# Mutating a nanobody against the HPr domain of DhaM

The target was the HPr domain of DhaM, the phosphoryl donor subunit of the PEP-dependent dihydroxyacetone kinase of Escherichia coli.

Target sequence: ARSLAVVIKNRNGLHVRPASRLVYTLSTFNADMLLEKNGKCVTPESINQIALLQVRYNDTLRLIAKGPEAEEALIAFRQLAEDNFGET

Starting nanobody (VHH): QWQLVESGGGLVQAGGSLRLSCTASGFTLSSYRTGWYRQTAGNEREWVAFINPYGITFYADSVKGRFTISRDNAKNTVYLQMNSLKPEDTAVYYCATRRVFYKSPESWGQGTPVTVSS

The two are predicted to dock like this:
């Protein structure tokens, strides 16, 4: 398995809109994935799952990926975070 | 039938530019993740760039800043603008699409060869 961590710079954290963009983006990659914050893991299969992590501004969020497109998913995750999940 | 047809490949000098096109028939490209892969002889295909249904774009680190993927929904076509080409970019380039919510095999085009001479 491979992983990559980002620091969340969305001022309102991963609320509904950025969480939705994350779910849909990751769903296009052929890999098994977990999101992790401070040791708590969820699957990125729904906005409700991501909400359990309570991701806020300046939190470190890690994507863990395994499978044929694991590397691609990690790169896409980093790039999405650099674009603040589409929020400026 | 679902078909993807790539075009725009050719021979170009290092530092030059090419624009690849991928036109779909039988389905609407904007409903799916669509992107480009490339393959050199004896190697597996490697990812180059994707555009998802939201229009968000992603790039392999080796091409970020030099290549731009875009989509023209009216023409049902995805483009790859390749600038600052290097000999390392020489490959057969393939267009592929995948359903957003399925772990199904991708649909692929026939490939368009690109050669970058030094």
């Amino acid at each position: 398995a491979r992983s990559l961590a980002v620091v969340i710079k969305n001022r309102n954290g991963l609320h509904v809109r950025p969480a939705s963009r994350l779910v849909y983006t990751l769903s296009t990659f052929n890999a098994d994935m977990l999101l992790e914050k401070n040791g708590k893991c969820v699957t990125p299969e729904s906005i409700n799952q991501i909400a359990l992590l309570q991701v806020r501004y300046n939190d470190t969020l890690r994507l863990i990926a395994k499978g044929p497109e694991a590397e691609e998913a990690l790169i896409a995750f980093r790039q999405l975070a650099e674009d603040n999940f589409g929020e400026t | 039938q679902w078909q993807l047809v790539e075009s725009g490949g050719g021979l170009v000098q290092a530092g030059g530019s090419l624009r690849l096109s991928c036109t779909a028939s039988g389905f609407t490209l904007s409903s799916y993740r669509t992107g480009w892969y490339r393959q050199t002889a004896g190697n597996e295909r490697e990812w180059v760039a994707f555009i998802n249904p939201y229009g968000i774009t992603f790039y392999a680190d080796s091409v970020k800043g030099r290549f731009t993927i875009s989509r023209d929904n009216a023409k049902n076509t995805v483009y790859l603008q390749m600038n600052s080409l290097k000999p390392e970019d020489t490959a057969v380039y393939y267009c592929a699409t995948r359903r957003v919510f399925y772990k199904s095999p991708e649909s692929w085009g026939q490939g368009t060869p690109v050669t970058v001479s030094s």

The site of interest spanned two target helices, one carrying R21, Y24, T25, S27 and T28, the other E72, I75, A76, R78, Q79, L80, E82 and D83. Nearby target loops supplied F29, N30, E45 and E69.

Nothing was measured in a lab: every structure and outcome here was computed. A script chose the mutations and applied them to the incumbent, the best design so far. The first incumbent was the starting nanobody, which had no reliable docking position. Numbering runs sequentially along each chain rather than by an antibody scheme, and residues belong to the binder unless identified as the target's.

## Trial 1: I56W, Y59S, F101L, K103L

Combining I56W and Y59S in CDR2 with F101L and K103L in CDR3 left predicted binding equally poor. Neither design docked convincingly, so there were no dependable contacts to compare. The starting nanobody remained the incumbent.

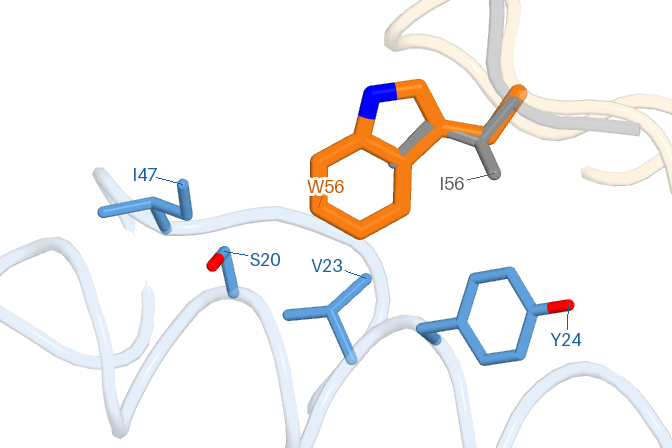
I56W near target S20, V23, Y24 and I47, with the old binder laid onto the new pose (old side chain gray, new one orange, target residues blue). Each close-up shows one of several predicted models, with close polar atoms joined by dashes; only those that persist from model to model count as bonds in the text.

## Trial 2: R33Q

R33Q in CDR1 made no difference in silico and was dropped. Trading a positive charge for a neutral amide was not enough, by itself, to give the nanobody a settled position.

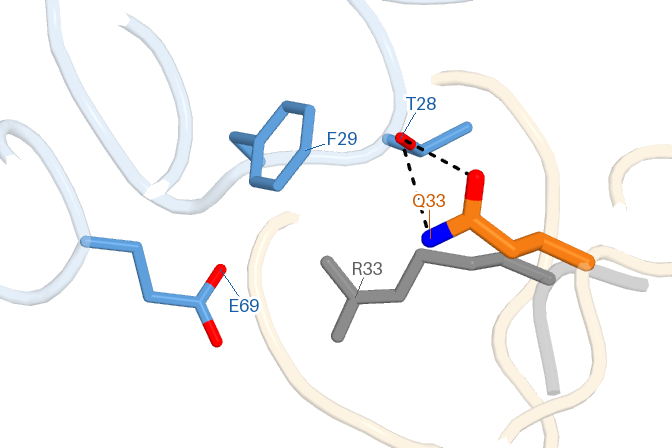
R33Q beside target T28, F29 and E69.

## Trial 3: R33Q, Y54F, I56D, Y102R

Together, R33Q, Y54F, I56D and Y102R produced a large predicted gain, and all four were carried forward.

A defined interface appeared. Q33 made a backbone hydrogen bond to target Y24, and both hydrogen-bonded to and rested against target T28. In CDR2, F54 lay against target R21 and Y24, whose flat groups suit an aromatic ring. D56 formed a salt bridge with target R21, which isoleucine could not have made, although it also sat near the like charge of target D83. R102 in CDR3 only grazed target S27. Since R33Q alone had not helped, at least one other mutation was needed, but their contributions could not be separated.

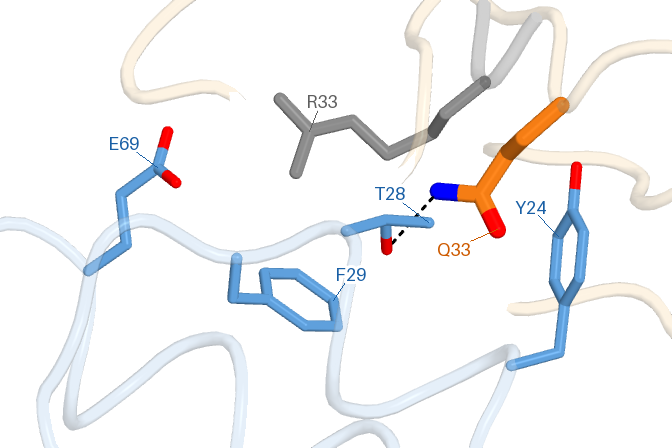
R33Q with target Y24, T28, F29 and E69.

## Trial 4: P53I

Predicted affinity decreased with P53I in CDR2, so proline stayed. Isoleucine still touched target Y24, but N52 lost that residue, Q33 stopped packing against target T28, and V100 left target S27. New contacts with target T28 and V23 did not compensate. Proline's rigid ring may have held the neighboring residues in place.

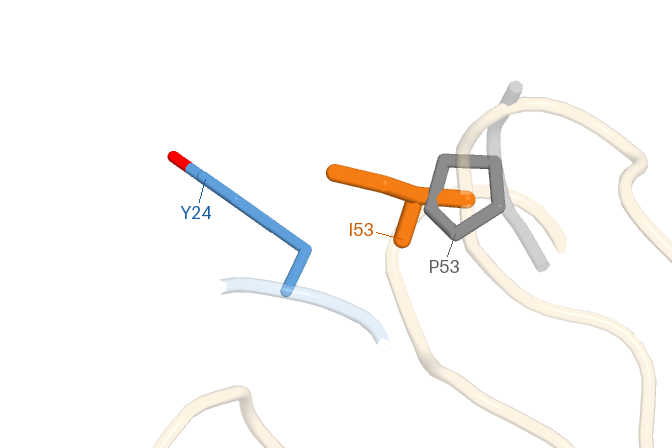
P53I next to target Y24.

## Trial 5: N52M, F101S

The pair N52M and F101S slightly underperformed the incumbent in silico and was not kept. Methionine preserved asparagine's contact with target Y24 and also reached target T28. Serine, however, lacked the packing and backbone hydrogen bond that F101 had made with target S27. F54 lost target R21, while R102 gained a backbone hydrogen bond with target T28. These exchanges may have nearly cancelled.

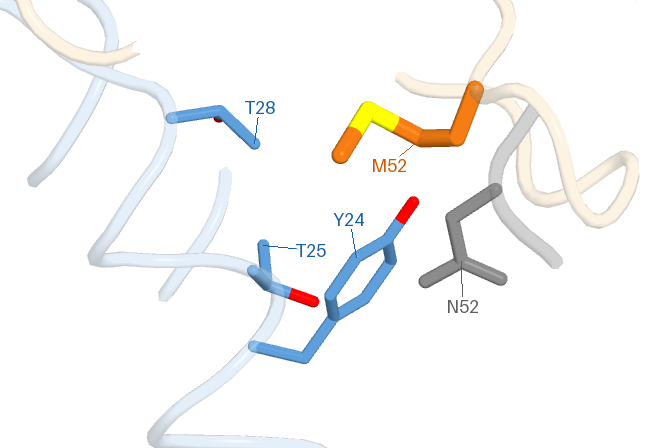
N52M among target Y24, T25 and T28.

## Trial 6: P53W, F54W, R98L, K103Q

A large predicted loss followed P53W, F54W, R98L and K103Q, and the incumbent stood. The variant had no credible docking position. Adjacent tryptophans may have crowded target Y24, and leucine could not reproduce the salt bridge from R98 in CDR3 to target E69. Neither explanation was tested alone.

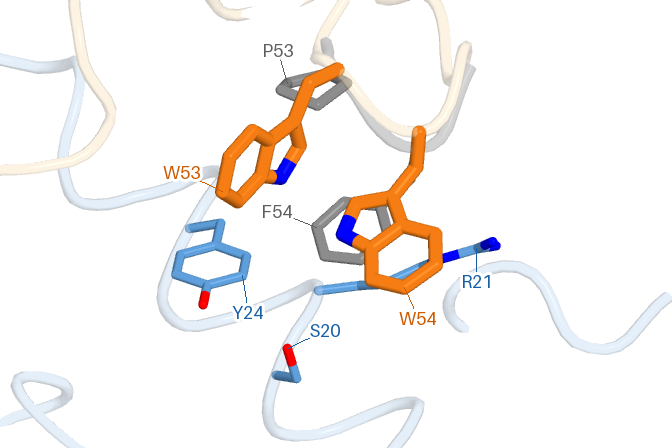
F54W and P53W with target S20, R21 and Y24.

## Trial 7: F58I, Y59T, R98H, K103T

With F58I, Y59T, R98H and K103T, predicted affinity fell, and the set was discarded. F58 in CDR2 had spanned both helices through target T25, A76 and L80, whereas the smaller isoleucine reached only target I75 and A76. T59 kept the backbone hydrogen bond to target Q79. H98 replaced the salt bridge to target E69 with a hydrogen bond, and T103 merely brushed target N30, where lysine had packed and hydrogen-bonded. Several of these changes could have contributed.

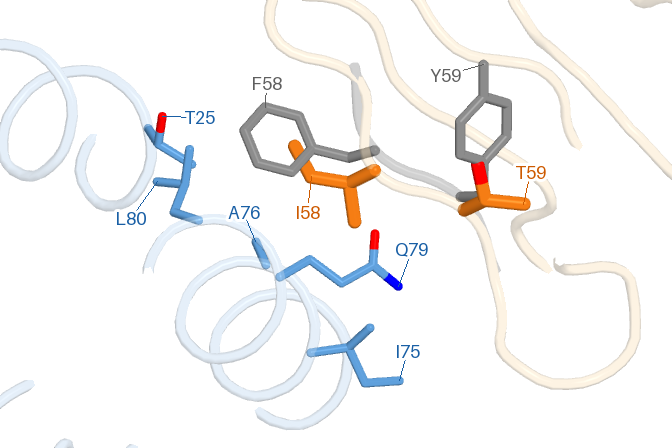
F58I and Y59T with target T25, I75, A76, Q79 and L80.

## Trial 8: S104G

S104G in CDR3 outperformed the incumbent in silico and was adopted. Neither serine nor glycine made steady contact with the target, so the effect was probably indirect. R102 gained hydrogen bonds to target N30 and the backbone of target A31, and F101 reached target E45, while V100 and K103 lost some packing. Glycine's backbone freedom may have let the loop settle differently.

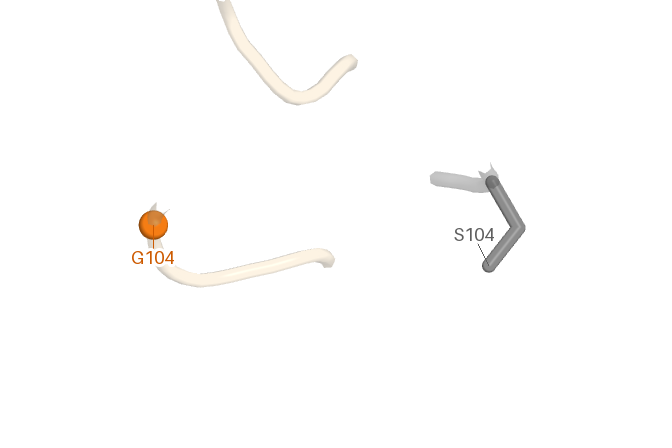
S104G, with the old binder laid onto the new pose and no target residue close enough to draw.

## Trial 9: V100P, E106D

V100P and E106D in CDR3 brought a predicted gain and joined the incumbent. Proline sat against target Y24 as valine had, and position 106 had no lasting target contact before or after. K103 picked up packing and a backbone hydrogen bond with target N30, while R102 lost its hydrogen bond there. Proline may have stiffened a useful loop shape, but either mutation could have been responsible.

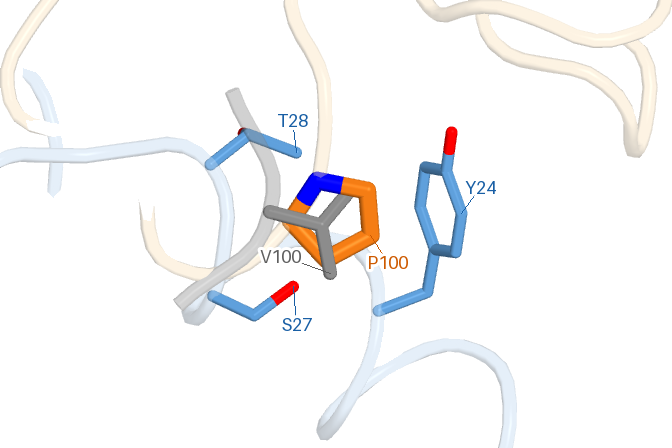
V100P beside target Y24, S27 and T28.

## Trial 10: F54Y, D56I, P100V, R102Y

The reversions F54Y, D56I, P100V and R102Y sharply decreased predicted affinity and were rejected. Y54 kept phenylalanine's partners, and V100 still met target Y24. I56 touched target R21 and L80 but could not form the salt bridge. In CDR3, Y102 made no steady contact, and F101 lost its hold on target S27. Lost charge pairing and a shifted loop were both plausible causes.

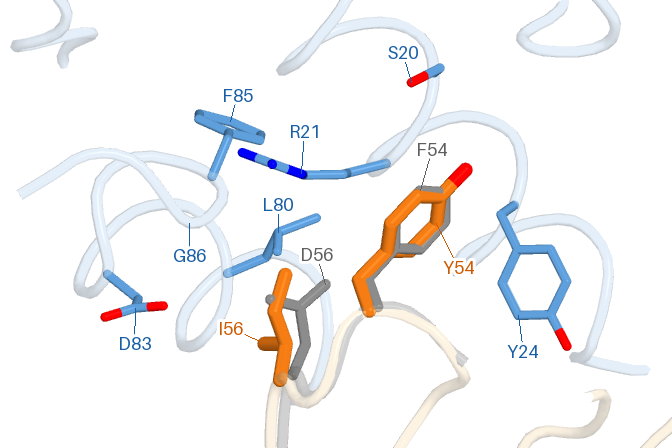
D56I and F54Y with target residues including R21, Y24, L80 and D83.

## Trial 11: F58H, R98L, F101Q, K103L

The variant carrying F58H, R98L, F101Q and K103L fell far below the incumbent in silico. It no longer docked reliably. Two interface phenylalanines had become more polar, while the basic residues facing target E69 and N30 had become hydrophobic, probably mismatching several patches at once.

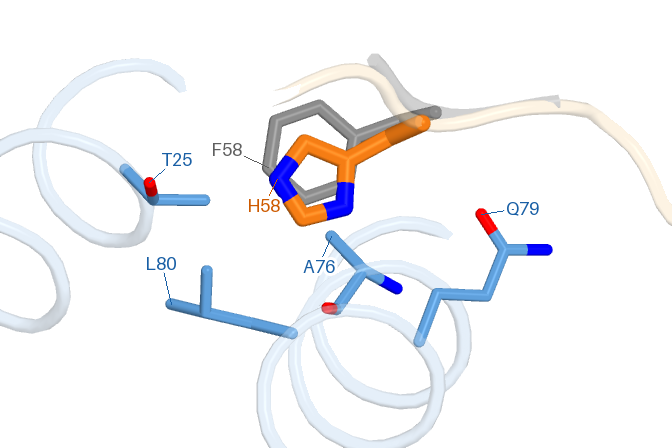
F58H with target T25, A76, Q79 and L80.

## Trial 12: P53M, P100N

P53M with P100N caused a large predicted loss, so both prolines stayed. Each had leaned on target Y24. Methionine maintained that contact, but asparagine did not. N52 also lost target Y24, and the backbone hydrogen bond to target S27 passed from F101 to R102, suggesting that the loops had rearranged.

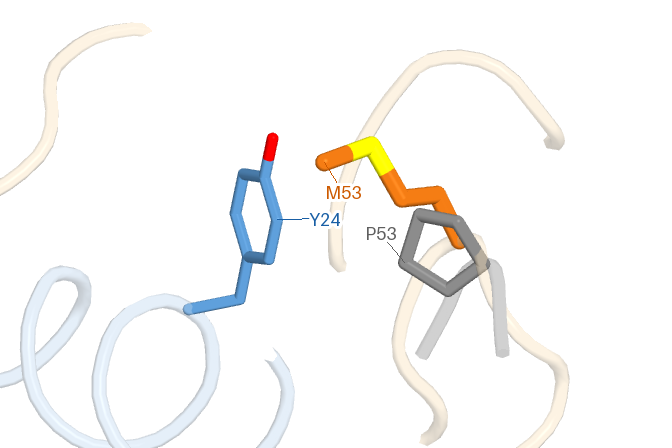
P53M next to target Y24.

## Trial 13: L29F, R98K

L29F and R98K underperformed in silico, leaving the incumbent unchanged. Position 29 in CDR1 had no steady target contact either way. Lysine preserved arginine's salt bridge to target E69 and its hydrogen bond to the backbone of target T28. K103 lost its hydrogen bond to target N30, but other polar contacts appeared, so the contacts did not clearly explain the decline.

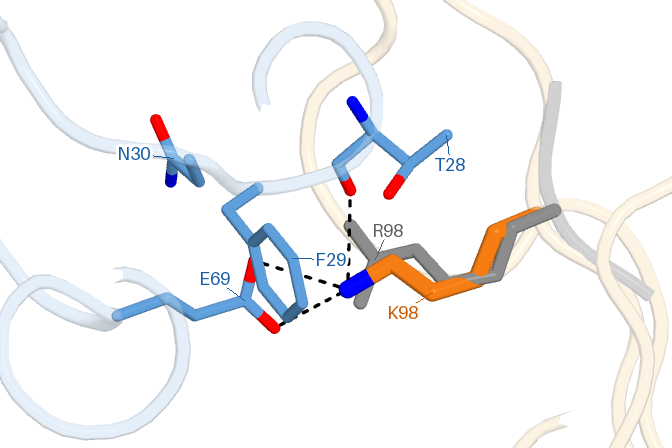
R98K with target T28, F29, N30 and E69.

## Trial 14: P53I, F54L, D56S, R102S

Predicted affinity dropped steeply with P53I, F54L, D56S and R102S, and none was kept. No dependable pose remained. P53I had already been unfavorable alone, and removing the aromatic ring and negative charge facing target R21 may have compounded the damage.

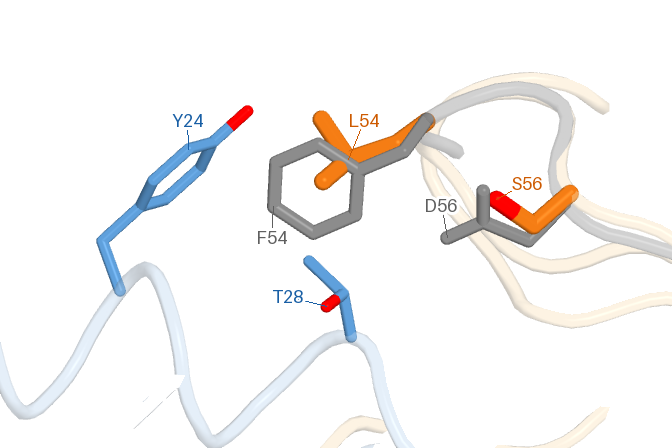
F54L and D56S with target Y24 and T28, the old binder laid onto the new pose.

## Trial 15: K103N

K103N left predicted affinity about the same, and the incumbent kept its lysine. Asparagine lost the packing against target N30 but retained the backbone hydrogen bond, suggesting that lysine's length and charge mattered little here.

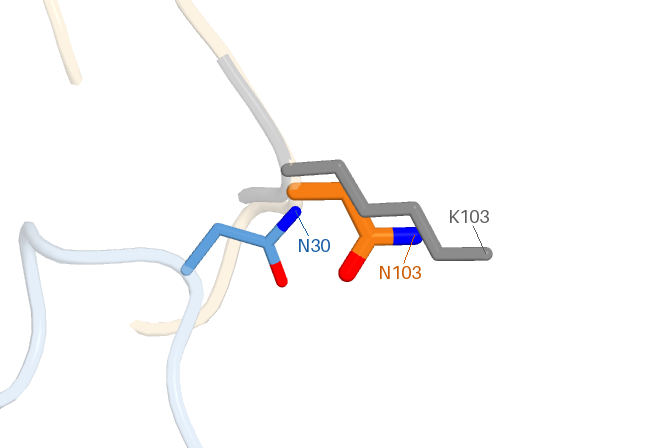
K103N beside target N30.

## Trial 16: Q33L, F54Y, D56I, P100S

Q33L, F54Y, D56I and P100S gave a large predicted loss and were discarded. The binder could no longer be placed with confidence. Leucine lacked a polar side chain for target T28, and isoleucine lacked a charge for target R21, although no single mutation could be blamed.

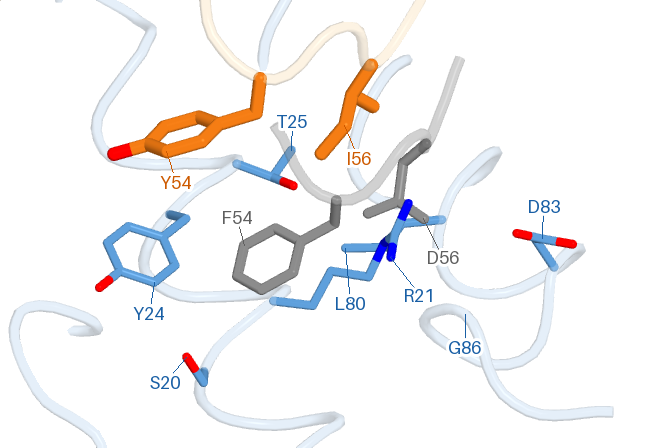
D56I and F54Y with target residues including R21, Y24, T25 and D83.

## The best design

The best design came from trial 9 and carried R33Q, Y54F, I56D, V100P, Y102R, S104G and E106D. It far outperformed the start in silico, with a moderately confident predicted interface.

Final sequence: QWQLVESGGGLVQAGGSLRLSCTASGFTLSSYQTGWYRQTAGNEREWVAFINPFGDTFYADSVKGRFTISRDNAKNTVYLQMNSLKPEDTAVYYCATRRPFRKGPDSWGQGTPVTVSS

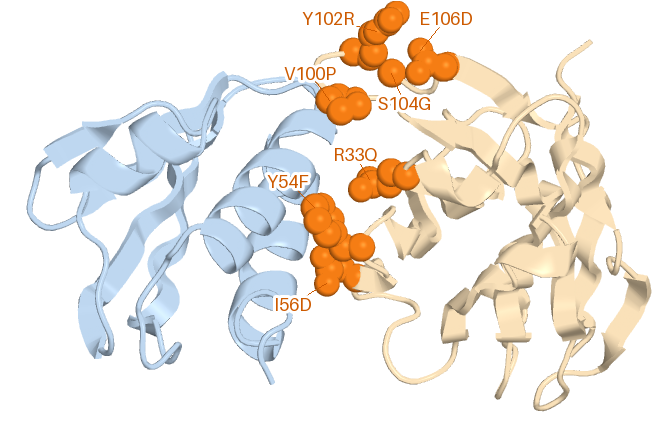
The whole final complex, with the target pale blue, the binder pale orange and side chains that differ from the start as orange spheres.

## What this target wants from a binder

The predictions favored surrounding target Y24 with N52, P53, F54 and P100, and meeting target R21 with an aromatic ring at 54 and an acid at 56. They also favored a neutral polar side chain at 33 for target T28, arginine at 98 for target E69, and phenylalanine at 58 across both helices. Most of these preferences were inferred from combined mutations. Framework residues W47, D61 and K64 contacted the second helix but were never varied.

Backbone hydrogen bonds from positions 59, 101 and 103 reached target Q79, S27 and N30, respectively, and position 103 tolerated asparagine. Loop shape appeared to matter too, since single mutations favored proline over isoleucine at 53 and glycine over serine at 104.

The changes to avoid, according to the predictions, were replacing P53, giving up the F54 and D56 pair, and substituting R98. Every variant that did one of these things lost predicted affinity.